Substitutions in a nanobody directed at a BrnT family toxin

The target is a BrnT family toxin: MHVTFDPNKNSRNITDRGLSFERAVDFDFGTALIGSDERREYGEVRYIALGFLDARLHVLCFTETDDGIRVISFRKANSREVKRYDSTQTHD

The starting nanobody, numbered sequentially along its chain, is: EVQLVESGGGLVQPGGSLTLSCAASGFTVSNLLMAWYRQAPGKKRELVAAIFSRGRTLYMDSVKGRFTISRDNAKNSVYLQMNSLRAEDTAVYYCARIRFAGGPYYSWGQGTLVTVSS

Predicted complex (target, then binder):
Amino acid sequence: MHVTFDPNKNSRNITDRGLSFERAVDFDFGTALIGSDERREYGEVRYIALGFLDARLHVLCFTETDDGIRVISFRKANSREVKRYDSTQTHD
Amino acid sequence: EVQLVESGGGLVQPGGSLTLSCAASGFTVSNLLMAWYRQAPGKKRELVAAIFSRGRTLYMDSVKGRFTISRDNAKNSVYLQMNSLRAEDTAVYYCARIRFAGGPYYSWGQGTLVTVSS
Repeated sequence: MHVTFDPNKNSRNITDRGLSFERAVDFDFGTALIGSDERREYGEVRYIALGFLDARLHVLCFTETDDGIRVISFRKANSREVKRYDSTQTHD
Repeated sequence: EVQLVESGGGLVQPGGSLTLSCAASGFTVSNLLMAWYRQAPGKKRELVAAIFSRGRTLYMDSVKGRFTISRDNAKNSVYLQMNSLRAEDTAVYYCARIRFAGGPYYSWGQGTLVTVSS
């Protein structure tokens, strides 16, 4: 899987969050919740994955490319997102 | 109102095949990511296969080459063809639509049980 991104957005993310978009290659899609980003109409279909990096839940926003993904944003999950992820592990 | 109804589960012997169906209502399956997940007792719910808006597919390593996800826009349905079934494929299978609008907002069906046993 090939990972691409805007270098300026990546530099800002490293500065603001200490997290390089390059780390998306280590993101665990196998246990992630992946869905469509419907917050607004974009010129392309965007996806969000809620899943683990380094045993910590993260939010990865991306689009498809021909041979992988293009990372749009990447951050740690907040407490509400963690709670929502945990709730998918039960059927109550 | 969004609904997802899974069907096609059952008891099957190792090496057998099943086709799971997911009928969607309240939204169209075209131009969206749709996915199949499964959950065995005592385990985390895991992604099995996904189909992206442009038709590209993603499979977990354990099912790659054995399972095929597909979408029929005219029937507003998603399918999972499961071949060469193994005992470890025993689980409840869920069709899923997950939206992110300020946070994850997900829709699951009730699931369909697949049991692979002699």

Every statement about binding derives from a predicted interface, so structures and outcomes alike are computed rather than measured.

1. Introducing F52→K gives a large decline in predicted binding. In the starting design, F52 of CDR2 rests against target Y47, F62 and E64, whereas the mutant cannot be placed reliably on the target. Lysine could in principle pair with the glutamate, but losing a ring beside two aromatic residues probably matters more.

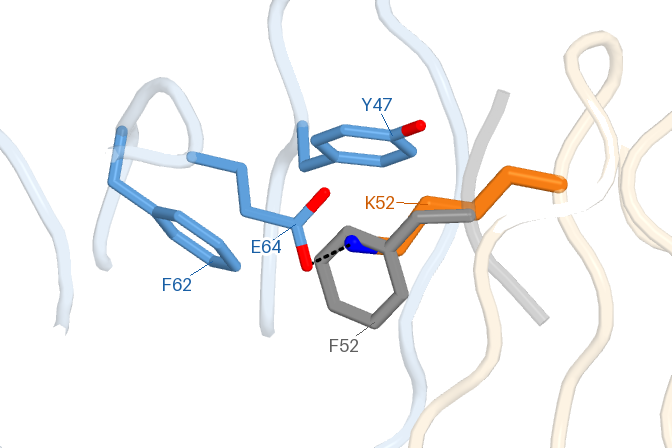
F52→K near target Y47, F62 and E64, with the old side chain in gray, the new one in orange and target residues in blue. Throughout, dashed lines are the polar contacts of just the one model drawn; the text counts only contacts that most of the models share.

2. If F100→H is introduced, binding is predicted to weaken. F100 of CDR3 lies against target G35 and I48, and its backbone hydrogen-bonds to the backbone of target S36 and E38. The mutant has no dependable binding mode. The smaller, more polar histidine plausibly suits this nonpolar surface less well.

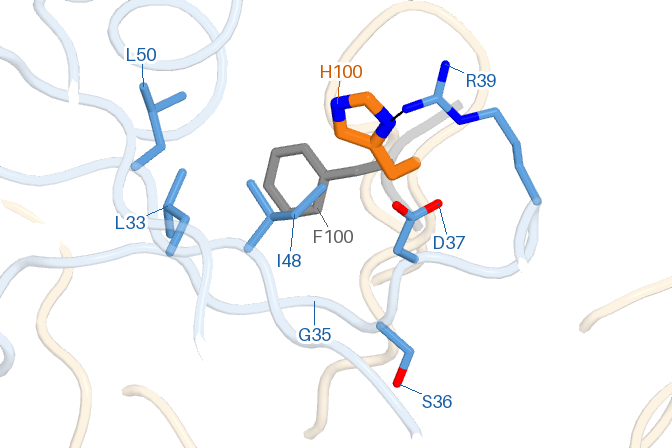
F100→H with target G35, S36, I48 and L50.

3. When F52→Y + F100→L + P104→E is modeled, the complex is destabilized. Besides altering both phenylalanines, this mutant removes a CDR3 proline that contacts target R84 and hydrogen-bonds to it through the backbone. The new placement is uncertain, and the loss cannot be assigned to any one substitution.

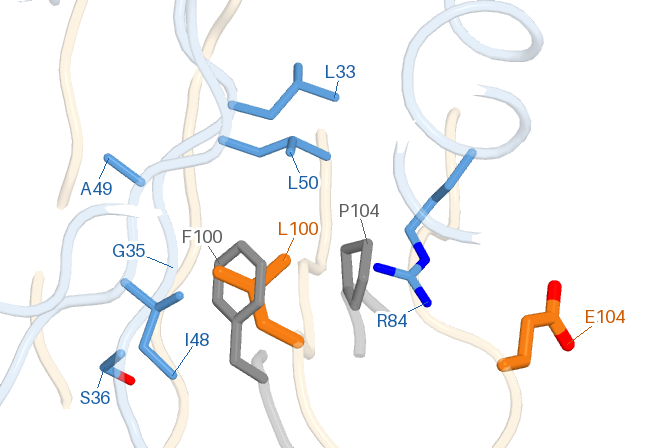
F100→L and P104→E with target L33, I48, L50 and R84.

4. L33→T yields a binder expected to hold the target less firmly than the parent sequence does. Binder L33, in CDR1, touches target I34 and Y47 and makes a backbone hydrogen bond to target S36. No reliable complex emerges with threonine, which may be too short and polar to cover the same hydrophobic surface.

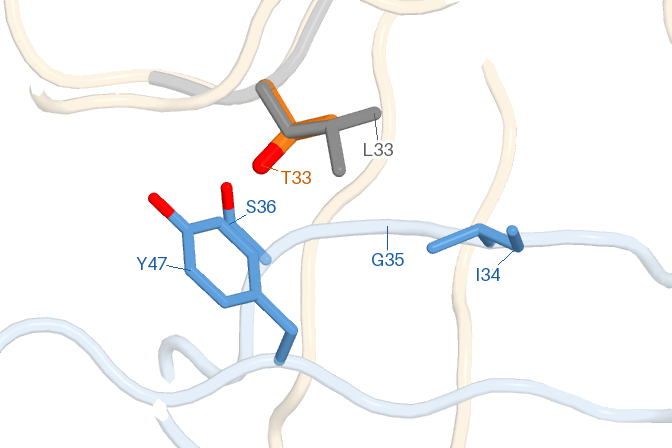
L33→T, laid onto the earlier design's pose, with target I34, G35, S36 and Y47.

5. Introducing L32→F + R99→H + G102→K lowers predicted binding. In the parent sequence, binder R99 leans on target E38, while L32 only grazes target S36 and E38, and G102 only grazes target R39. The mutant's orientation is unresolved, so the contacts do not reveal which substitution is harmful. The starting design remains the parent sequence.

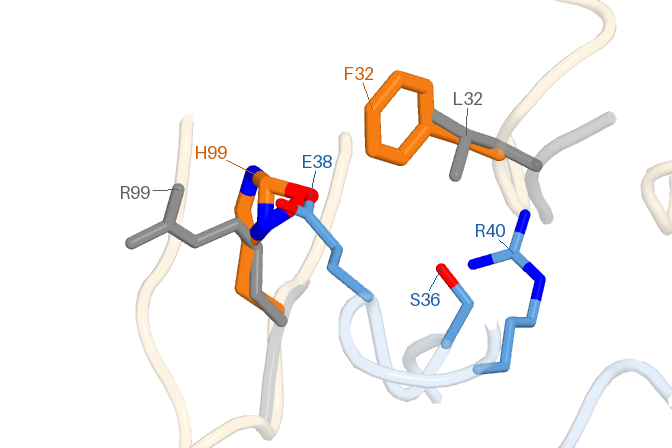
R99→H and L32→F with target S36, E38 and R40.

6. If S53→I is introduced, predicted binding improves greatly. S53 of CDR2 hydrogen-bonds to target Y47 through both side chain and backbone. Isoleucine keeps the backbone bond and packs against target V45 and Y47, suggesting that covering this patch is worth more than the hydroxyl's bond. Elsewhere, binder L47 gains packing with target G30 and binder R56 bonds to the backbone of target G68, while binder Y94 loses its hydrogen bond to target H91. This mutant becomes the parent sequence.

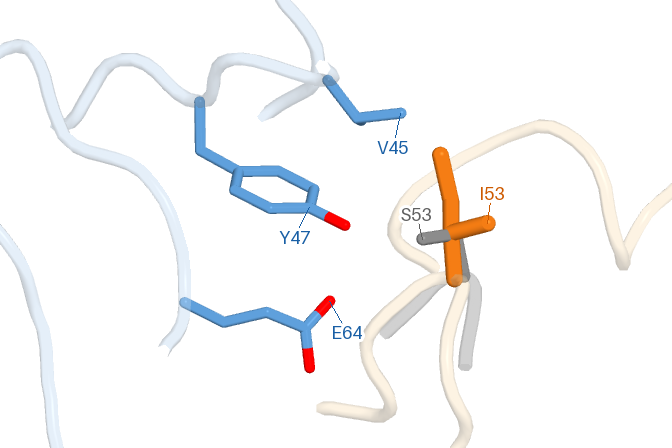
S53→I with target V45, Y47 and E64.

7. When I98→F is modeled, the complex is less stable. Both side chains at this CDR3 position contact target L33, I34 and G35, but with phenylalanine the backbone pairing to target S36 is lost. Other contacts rearrange, and binder R54 loses its packing and a hydrogen bond with target E64. The ring may be too bulky to let the two backbones sit close together.

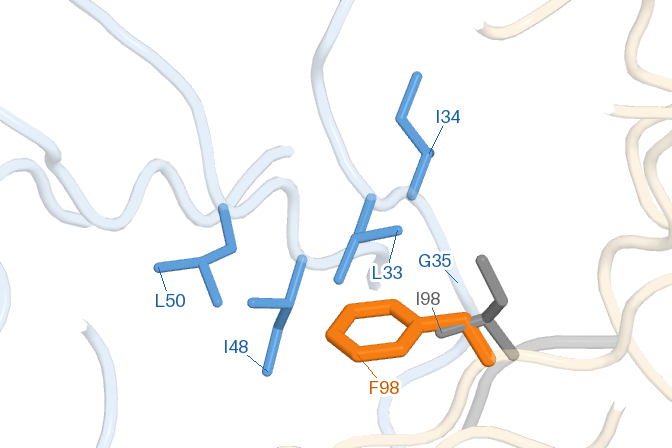
I98→F with target L33, I34, G35, I48 and L50.

8. F100→Y yields a binder predicted to grip far less firmly than the parent sequence. F100 now packs against target G35, I48 and L50 and pairs with the backbone of target S36 and E38. Tyrosine gains a hydrogen bond to target E81 but, of the former partners, retains only I48 and S36. Satisfying the hydroxyl appears to draw the ring away from its nonpolar seat.

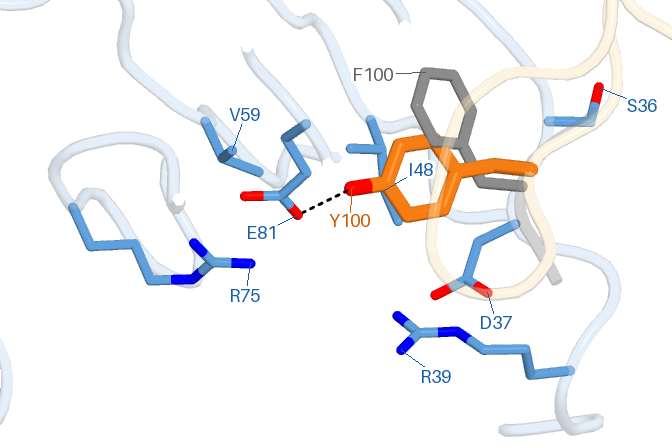
F100→Y with target S36, I48, V59 and E81.

9. Introducing L32→D + R97→K + F100→W brings a decline in predicted binding. Binder D32 gains a hydrogen bond to target S36, and position 97 makes no persistent contact before or after. W100 keeps the backbone pairing and touches target I48, L50 and V59 but leaves G35, while binder G102 loses its backbone bond to target R80. The larger ring may fit less well, although its effect is not isolated.

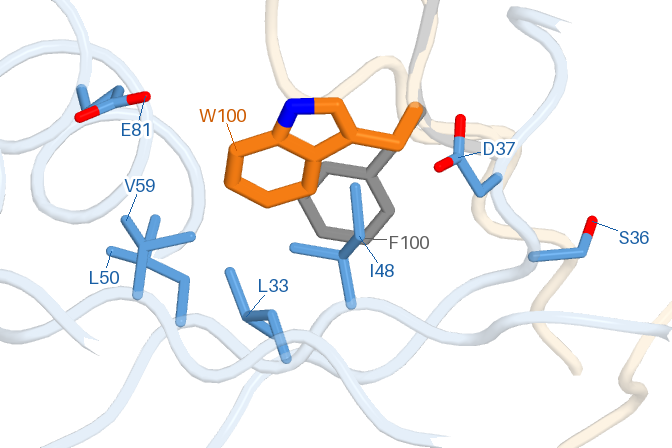
F100→W with target S36, I48, L50 and V59.

10. If R56→T is introduced, binding is expected to stay about the same. R56 of CDR2 touches target G68 and bonds to its backbone. Threonine instead hydrogen-bonds to target E64, and binder Y106 gains a bond to target S87. These polar contacts seem to offset the loss, and the substitution is not carried forward.

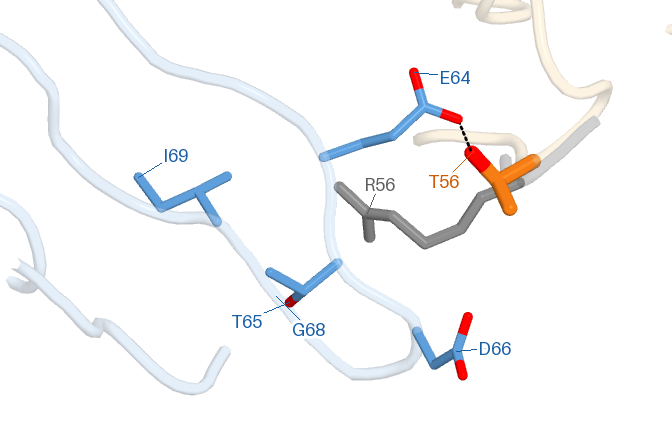
R56→T with target E64, T65, D66 and G68.

11. When F52→P is modeled, the complex is strongly destabilized. Proline touches target V45 and Y47 but gives up the phenylalanine's contacts with target F62 and E64. The binder shifts, gaining a salt bridge from R56 to target D66, but its I53 leaves target V45 and its L33 loses the backbone bond to target S36. Together with mutant 1, this suggests that an aromatic ring at position 52 helps seat the binder.

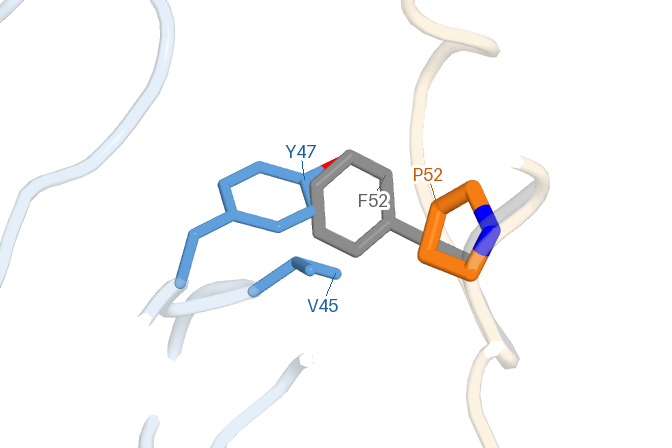
F52→P with target V45 and Y47, the old binder laid onto the new pose.

12. I98→Q yields a binder with a much weaker predicted grip than the parent sequence. Glutamine keeps the backbone pairing with target S36 and adds a hydrogen bond to the backbone of target I34, but it no longer packs against target L33. Binder F100 also loses contact with target G35. The new bond apparently cannot replace hydrophobic packing, and with mutant 7 this points to a preference for a medium-sized aliphatic side chain.

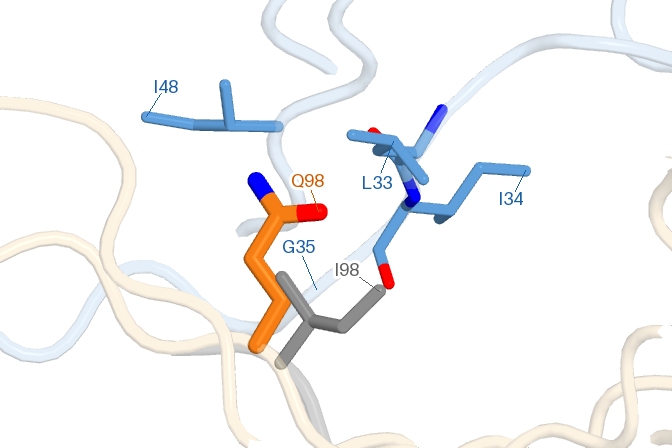
I98→Q with target L33, I34, G35 and I48.

13. Introducing Y105→V produces a large drop in predicted binding. Y105 of CDR3 only brushes target R84, and valine makes no lasting contact, so the local contacts do not explain the size of the effect. Farther away, binder I53 loses packing with target Y47 and binder R56 leaves target G68. The tyrosine may act indirectly, perhaps by supporting the shape of CDR3.

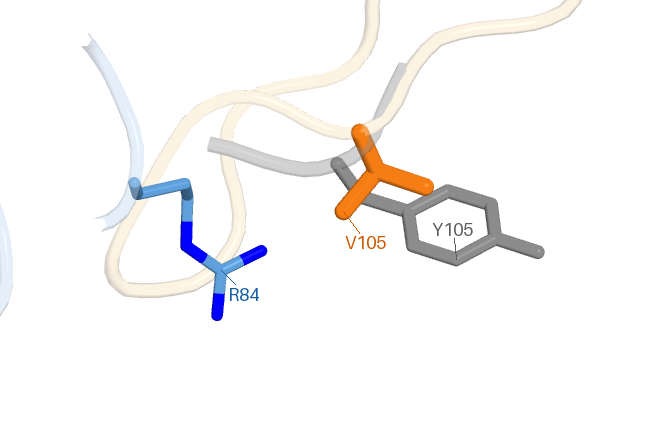
Y105→V with target R84.

14. If R54→E is introduced, binding is predicted to improve. R54 of CDR2 engages target E64 through packing, a salt bridge and a hydrogen bond to its backbone, whereas glutamate places a like charge beside it. That change would ordinarily be unfavorable and does not account for the gain. One possible compensation is that binder R56 moves from target G68 into a salt bridge with target D66. This mutant becomes the parent sequence.

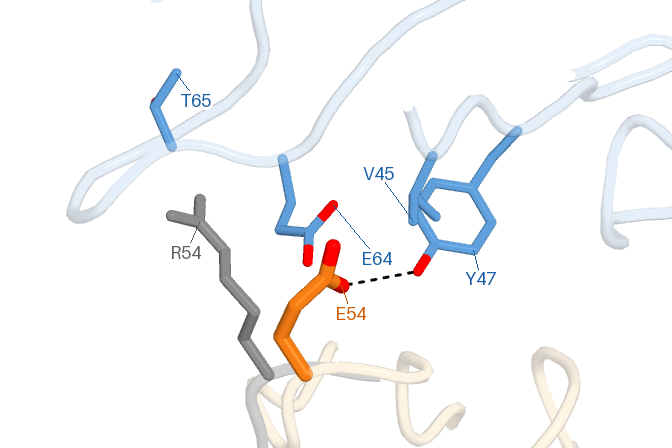
R54→E with target V45, Y47, E64 and T65.

15. When F52→Y + E54→R + Y106→P is modeled, the complex is stabilized. Y52 preserves the packing against target Y47, F62 and E64, and the restored R54 replaces the like-charge contact at target E64 with a salt bridge. In CDR3, P106 still touches target T88 but lacks the tyrosine's bond to target S87, and I98 loses contact with target G35. Charge pairing may contribute, but no substitution can be credited alone. All three are carried into the parent sequence.

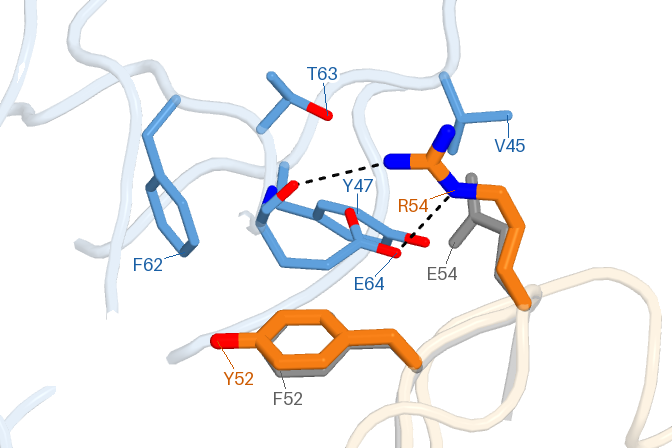
F52→Y and E54→R with target V45, Y47, F62 and E64.

16. R99→K yields a binder predicted to hold the target about as firmly as the parent sequence does. Lysine lies against target E38 as arginine does, and no other contact changes, consistent with an exchange between two long, positive side chains. The parent sequence keeps R99.

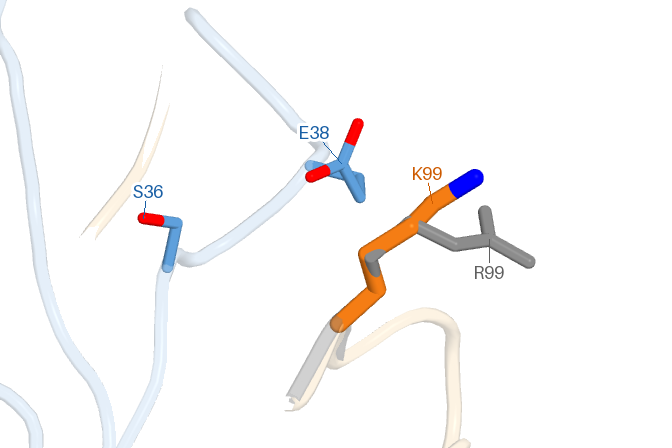
R99→K with target S36 and E38.

17. Introducing R99→N gives no appreciable shift in predicted binding. Asparagine keeps the contact with target E38 and adds a hydrogen bond to its backbone. Binder R97 gains a salt bridge to the same glutamate, while binder P104 loses its backbone bond to target R84. A positive charge at position 99 thus seems dispensable, and the parent sequence is unchanged.

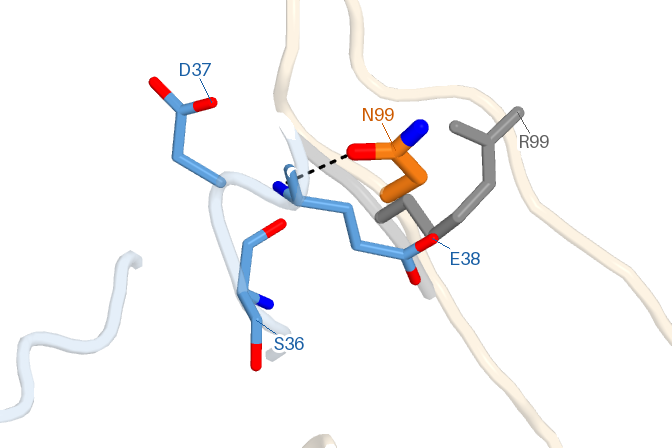
R99→N with target S36, D37 and E38.

The best design overall is mutant 15: EVQLVESGGGLVQPGGSLTLSCAASGFTVSNLLMAWYRQAPGKKRELVAAIYIRGRTLYMDSVKGRFTISRDNAKNSVYLQMNSLRAEDTAVYYCARIRFAGGPYPSWGQGTLVTVSS

It differs from the start by F52→Y + S53→I + Y106→P, since position 54 has returned to arginine. Its interface is modeled with confidence, and its predicted binding is far better than that of the starting design.

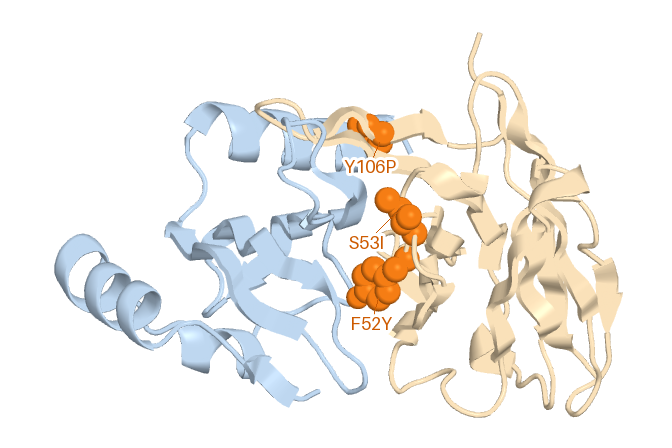
The whole final complex, with the target in pale blue, the binder in pale orange and the side chains that differ from the start as orange spheres.

Against this target, the predictions favor close hydrophobic packing on two neighboring surfaces. On the one formed by target V45, Y47, F62 and E64, they favor phenylalanine or tyrosine at binder position 52 and isoleucine at 53, the only single substitution with a large predicted gain. On the one formed by target L33, I34, G35, I48 and L50, they favor isoleucine at binder position 98 and phenylalanine at 100. Leucine at binder position 33 spans the two. Tyrosine is preferred to valine at 105, and in the final model it contacts target R80 and R84. Binder framework residues Y37 and L47 add hydrogen bonds to the target backbone, although their importance is untested.

The polar edge allows more freedom. Binder R54 and R56 form salt bridges with target E64 and D66 in the final model, yet glutamate at 54, threonine at 56, and lysine or asparagine at 99 are each accommodated where tried. The predictions disfavor removing the ring at 52, putting threonine at 33, placing a bulkier or polar residue at 98, and making the ring at 100 more polar. At 98 and 100 in particular, they argue against giving up nonpolar packing for an added hydrogen bond.